A nanobody against a bacterial nucleotidyltransferase domain

Where a helix lies beside a strand, a protein surface poses a mixed chemical problem. Nonpolar side chains favor being covered, while polar groups need new partners if they are to give up their water. Here a nanobody faces that problem on a bacterial nucleotidyltransferase domain-containing protein. All structures and binding effects described here are computed, and none is measured.

The target sequence is MKDTGLSVATINILVEAFSKYPEIDDVILYGSRAKGNYTSRSDIDLVVKGIISRHIISKILLDLDDSDILYSVDLQSYNDLKNQELIDHIDRVGIVLYKK

The starting nanobody is QVQLVETGGGLVQPGGSLKLSCAASGSEFNVYLSGWYRQAPGKQRELVATMLFGGFAASEDSVKGRFTISRDNAKNTVYLQMNSLKPEDTAVYYCNALIKGDPPHPYWGQGTQVTVSS

The predicted pose of the binder on its target:
């Protein structure tokens, strides 16, 4: 069991929100919460795989803003990533939270 | 349709252990998440533990270190290992799953009673 610092309720909210979007193939948690070195104020850093437009990203973020999540969510499309060090980090330590 | 059935509840003394099982019936048990809730008399149902498709699991703080959720995909079964049980763990325990589909569909079991008393 990996310690991300996310409550069970927060995880369920995220997964339920993602399940509404058939465009999503995978959602992967990365960053400090995936490494286990988070603080109480750390963002939830997420990358999404699939046929993902900016419109879909915006809709997901709006849904999460309307939820009980208390953390800032950073959501990017995997296909838009340009930093190889970030891609390597995600591939190495990323935690899959959702899979279609 | 999927039916979830909980087993393994019962009466146990403080400090004891129980292992709950939640078995799914149906041709495919394909979930985004599955988990355990509990409800004590006169209280709201609360989420205890969850397990995602990829095997990632989390437990609520009050049971962390004592309760462990696990899954056997071949048997379509989710488990809750409950150790170091306390009287405040007394509740009806419910299995829940969010089943993949369009739209995705939540299912609940009927519950199993756990009573922790000397």
């Amino acid at each position: 069991m990996k310690d991300t610092g996310l409550s069970v309720a927060t995880i369920n909210i995220l997964v339920e929100a993602f399940s509404k979007y058939p465009e999503i193939d995978d959602v992967i948690l990365y960053g400090s919460r995936a490494k286990g070195n988070y603080t109480s104020r750390s963002d939830i850093d997420l990358v999404v795989k699939g046929i993902i437009s900016r419109h879909i990203i915006s809709k997901i973020l709006l849904d999460l803003d309307d939820s009980d999540i208390l953390y800032s969510v950073d959501l990017q499309s995997y296909n838009d990533l340009k930093n190889q060090e970030l891609i390597d980090h995600i591939d190495r330590v990323g935690i899959v939270l959702y899979k279609k | 349709q999927v039916q979830l059935v909980e087993t393994g509840g019962g009466l146990v003394q403080p400090g004891g252990s129980l292992k709950l099982s939640c078995a799914a019936s149906g041709s495919e048990f394909n979930v985004y998440l599955s988990g355990w809730y509990r409800q004590a008399p006169g209280k709201q149902r609360e989420l205890v533990a969850t397990m995602l498709f990829g095997g990632f699991a989390a437990s609520e703080d009050s049971v962390k270190g004592r309760f462990t959720i696990s899954r056997d995909n071949a048997k379509n079964t989710v488990y809750l290992q409950m150790n170091s049980l306390k009287p405040e763990d007394t509740a009806v325990y419910y299995c829940n799953a969010l089943i993949k589909g369009d739209p995705p569909h939540p299912y609940w079991g009927q519950g199993t009673q756990v009573t922790v008393s000397s």

Residues are numbered sequentially along each chain, without an antibody numbering scheme. Each candidate is made from the template, the best design so far, and compared with it. The starting template has no reliably predicted binding position.

The first candidate, T50→P in the nanobody's CDR2 loop, ranks worse. Proline removes a hydroxyl and restricts the backbone, but neither version docks convincingly, so no contact explains the result.

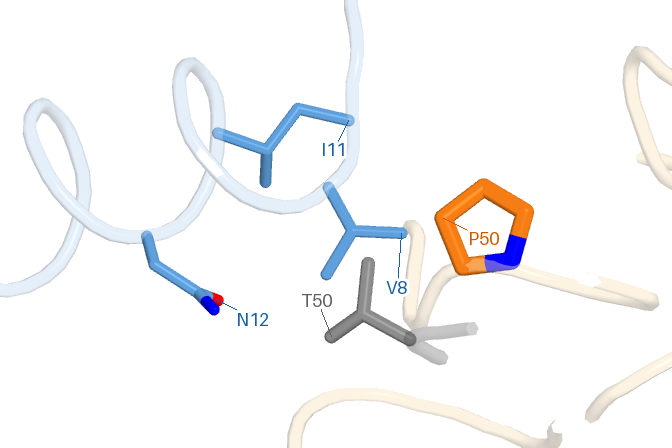
T50→P near target V8, I11 and N12, with the old side chain gray, the new one orange and target residues blue. These views use one predicted model apiece and draw its polar contacts as dashes; a bond that most other predictions lack is treated as absent in the text.

With K100→W in CDR3, predicted affinity decreases. A large aromatic ring replaces a flexible, charged chain, yet the binder's placement stays uncertain and the cause is unclear.

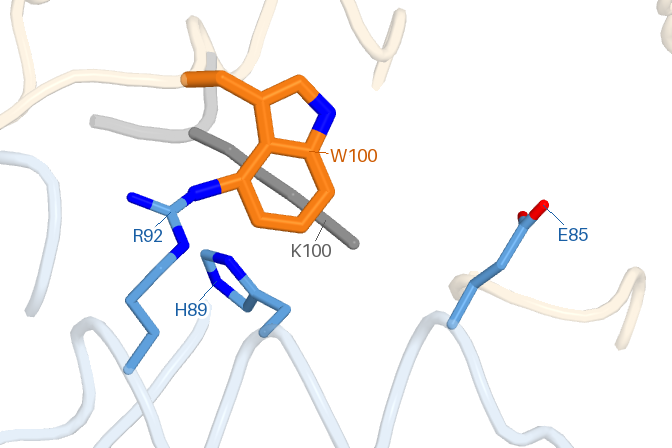
K100→W with target E85, H89 and R92, the old binder superposed on the new pose.

Combining N30→T in CDR1 with P104→A in CDR3 also ranks worse. There is still no dependable complex, and the two effects cannot be separated.

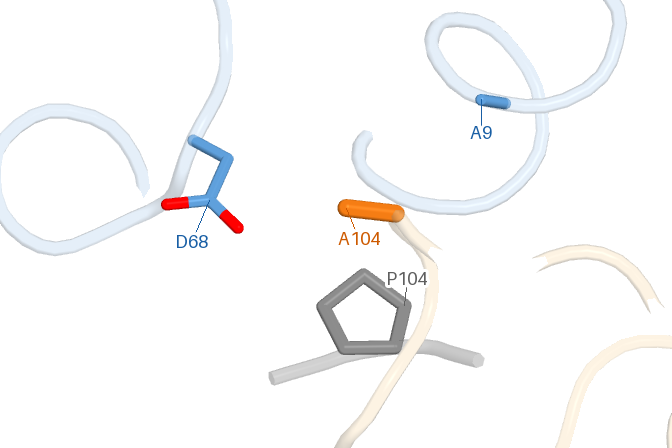
P104→A with target A9 and D68, the old binder superposed on the new pose.

A57→H in CDR2 improves the modelled interface. A credible binding position emerges, with H57 resting against target M1. The imidazole ring reaches farther than alanine's methyl and may help anchor the loop at the target's N-terminus. This candidate becomes the template.

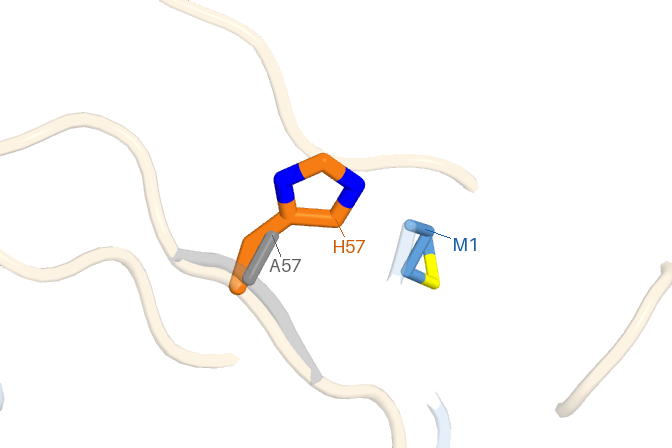
A57→H beside target M1.

Next door, F56→D sharply decreases predicted affinity. The template's phenyl ring lies against target T4, I11 and I95, whereas the aspartate variant has no settled placement. A short carboxylate probably covers this largely nonpolar patch poorly and is costly to strip of water there.

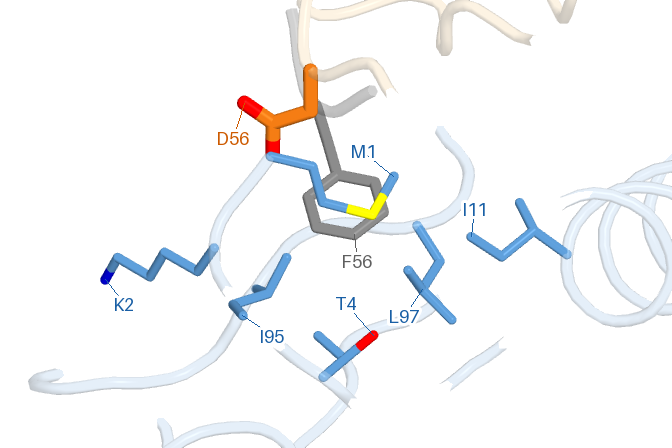
F56→D among target M1, K2, T4, I11, I95 and L97.

The modelled interaction gets much weaker with L33→F in CDR1 plus S59→A in CDR2. In the template, L33 sits on target N12 and V15, while S59 only grazes V8. The candidate no longer docks reliably, and this comparison alone cannot say which mutation is responsible.

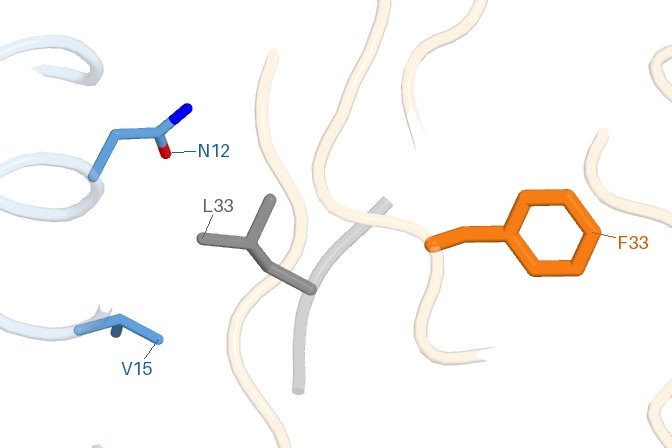
L33→F by target N12 and V15, the variant overlaid on the template's pose.

F56→W leaves predicted affinity about the same. Tryptophan keeps the contact with target I11 and reaches M1, but gives up T4 and I95; meanwhile binder E60 meets target V8. Set beside the aspartate result, this suggests that the patch accepts either aromatic ring, with no net reward for extra size. The template keeps F56.

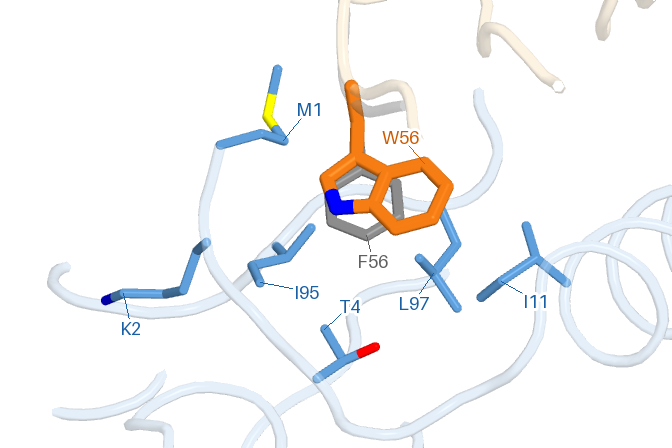
F56→W among target M1, K2, T4, I11, I95 and L97.

On its own, P104→A is predicted to diminish binding greatly. The CDR3 proline touches target S19, and with alanine the complex becomes uncertain. Proline may matter both for that contact and for holding the loop in shape.

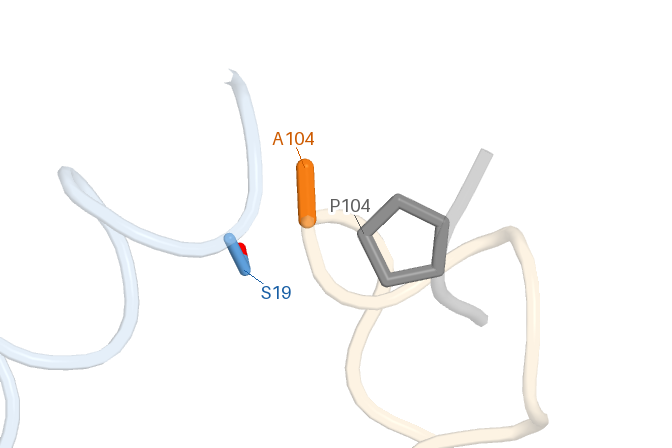
P104→A near target S19, the variant overlaid on the template's pose.

Pairing P104→A with H105→R likewise ranks far worse. Binder H105 has no persistent contact with the target, and arginine there does not restore a dependable complex. Losing the proline is enough to account for the result, so little is learned about arginine.

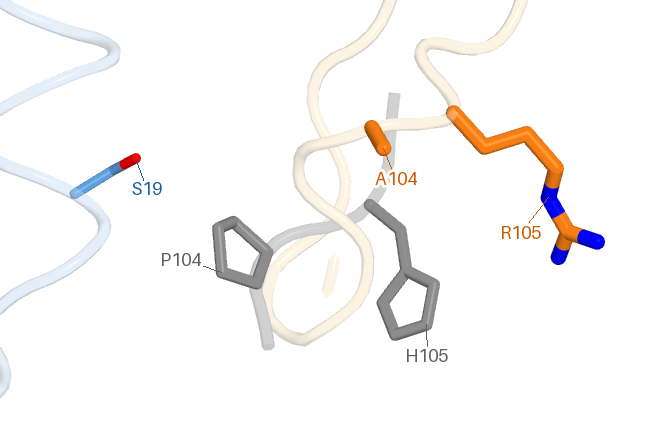
P104→A and H105→R with target S19, the variant overlaid on the template's pose.

The modelled interface deteriorates severely with A58→V in CDR2. Alanine just brushes target V8 and I11, and valine leaves the binder without a clear position. A light contact need not mean spare room: the branched side chain may crowd the helix or distort its own loop.

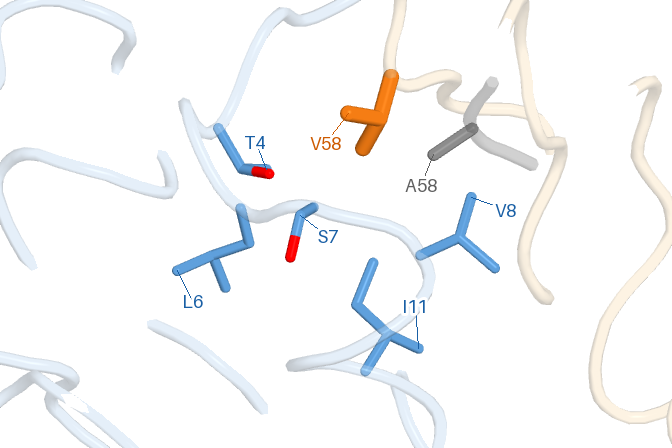
A58→V beside target T4, L6, S7, V8 and I11.

Y32→R in CDR1 causes a large decrease in predicted affinity. The tyrosine lies against target S19 and Y98 and hydrogen-bonds to the latter; with arginine, no reliable complex forms in the model. A flexible cation may be a poor substitute for a ring here, especially with the target's K99 and K100 nearby.

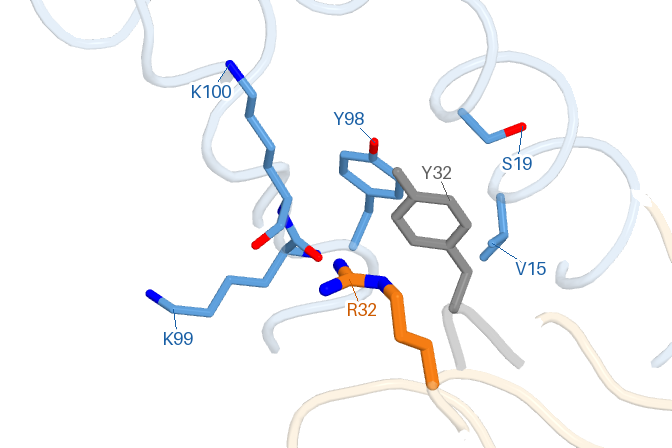
Y32→R with target V15, S19, Y98, K99 and K100, the variant overlaid on the template's pose.

Taken alone, L33→F ranks far worse. Leucine's fit against target N12 and V15 gives way to uncertain docking, so this mutation suffices to explain the earlier result with S59→A. Both side chains are hydrophobic, which points to the ring's size or shape as the likely difficulty.

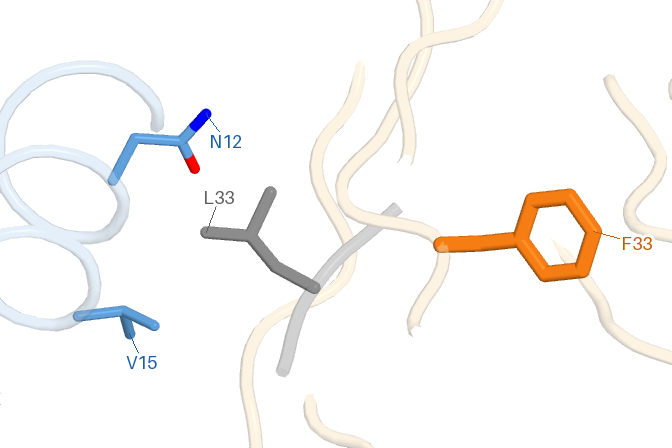
The single mutation L33→F by target N12 and V15, overlaid on the template's pose.

A58→F makes the modelled interaction much weaker. As with valine, the light touch on target V8 and I11 is replaced by an ill-defined complex. Two larger side chains of different shape now suggest that space is tight here.

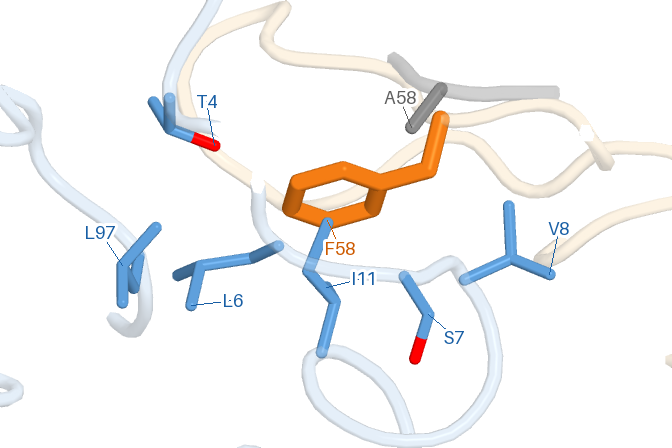
A58→F with target T4, L6, S7, V8, I11 and L97, the variant overlaid on the template's pose.

Together, S34→M in CDR1 and G54→N in CDR2 are predicted to boost binding greatly. Neither original residue contacts the target steadily, nor does M34. N54, however, hydrogen-bonds to the backbone of target V96, and binder Y32 gains a contact with V15. An amide suits exposed strand backbone, while methionine might help by supporting the nanobody's loops. Since neither mutation is tested alone, the credit belongs to the pair, and both enter the template.

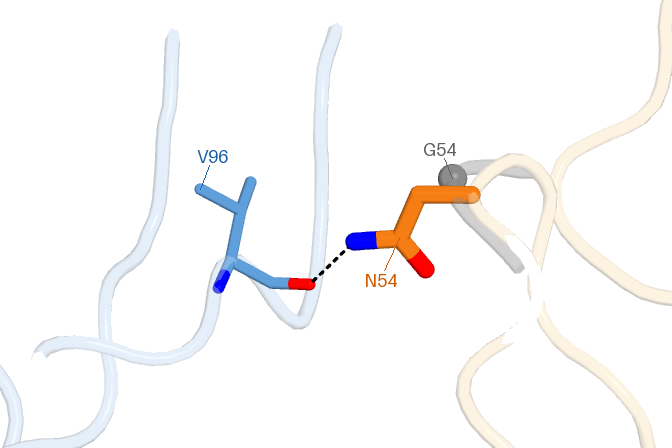
G54→N beside target V96.

Predicted affinity increases with Y32→H. Tyrosine touches target V15, S19 and Y98, with a hydrogen bond to Y98. Histidine keeps only the packing on Y98, but adds contact with target K100 and a hydrogen bond to the backbone of K99. Elsewhere, binder A58 settles against target V8 as T50 leaves it. Unlike arginine, histidine preserves an aromatic ring, and its shorter reach seems to suit the end of the strand. H32 is carried forward.

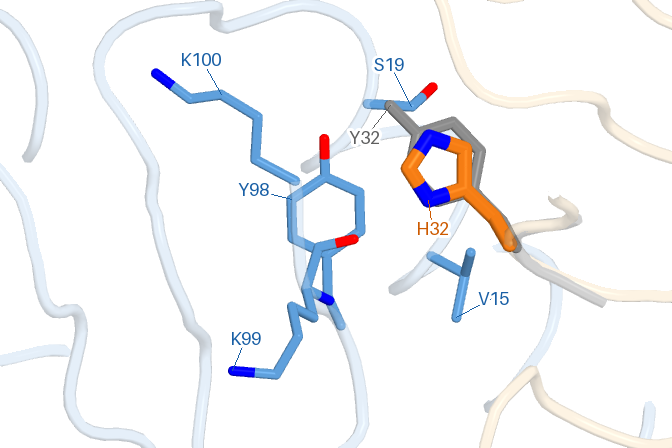
Y32→H with target V15, S19, Y98, K99 and K100.

T50→K ranks far worse. Threonine both nestles against target N12 and hydrogen-bonds to it. Lysine retains a hydrogen bond but packs against V8 instead, and binder L33 also loses touch with N12. The long, charged chain probably disturbs the close fit around this asparagine, which a hydrogen bond alone cannot make up for.

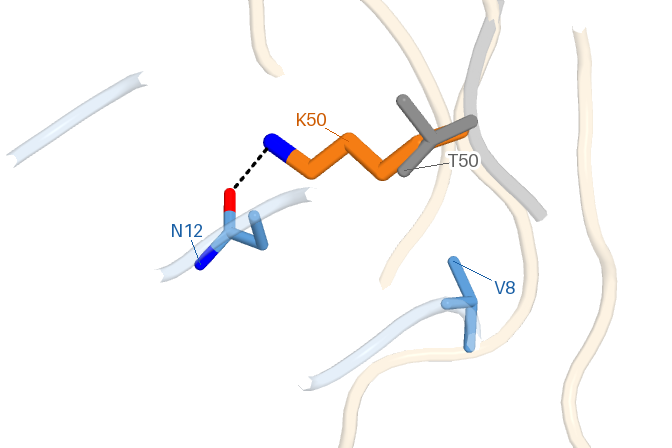
T50→K beside target V8 and N12.

With L98→Y in CDR3, the modelled interface deteriorates. Leucine only skims target V15, E16 and S19, whereas tyrosine presses on E16 and S19 and hydrogen-bonds to S19. But binder H32 loses its bond to the K99 backbone, T50 its packing on N12, and A58 its packing on V8, even as H32 picks up V15 and T50 picks up V8. The larger ring appears to shift the binder, buying local contacts at the expense of better ones.

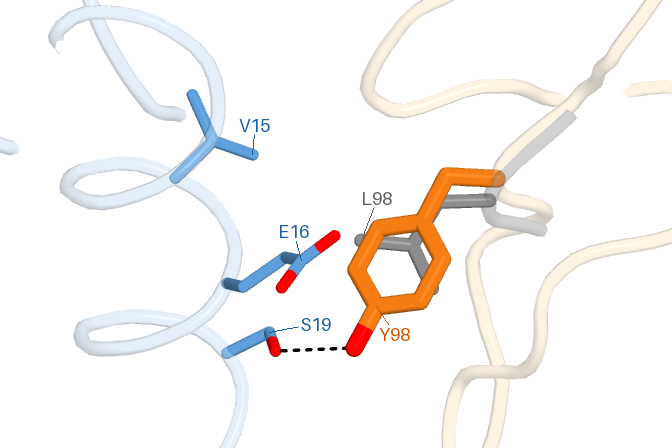
L98→Y beside target V15, E16 and S19.

The best design overall carries Y32→H, S34→M, G54→N and A57→H. It ranks far better than the start and has a confidently predicted interface.

Its sequence is QVQLVETGGGLVQPGGSLKLSCAASGSEFNVHLMGWYRQAPGKQRELVATMLFNGFHASEDSVKGRFTISRDNAKNTVYLQMNSLKPEDTAVYYCNALIKGDPPHPYWGQGTQVTVSS

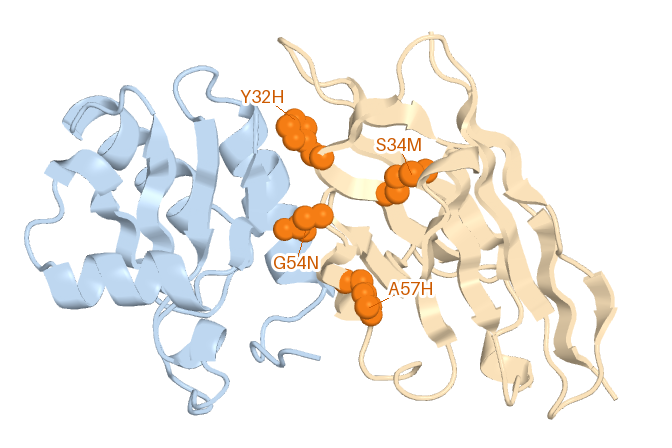
The final complex, with the target pale blue, the binder pale orange and side chains that differ from the start as orange spheres.

The predictions favor a binder that covers the target's nonpolar helix and strand surface while pairing with exposed backbone. CDR2 supplies much of the cover: L52 on target I11 and L97, F53 on V96, Y98 and K99, and F56 on T4, I11, I95 and L97. Position 56 prefers an aromatic ring to a carboxylate, and H57 extends the interface to target M1. Along the strand, the models favor compact polar groups, with H32 bonding to the K99 backbone and N54, introduced with M34, to that of V96. Binder K100 also bonds to the K99 backbone and rests against the target's own K100.

Against the helix, the predictions favor modest size and close fit: A58 at target V8, T50 at N12, L33 across N12 and V15, and P104 at S19, with framework L47 also touching V8 and N12. They disfavor extra bulk at binder positions 33, 58 and 98, long positive side chains at 32 and 50, and replacing the proline at 104 with alanine. An added contact appears worthwhile only when the rest of the interface can accommodate it.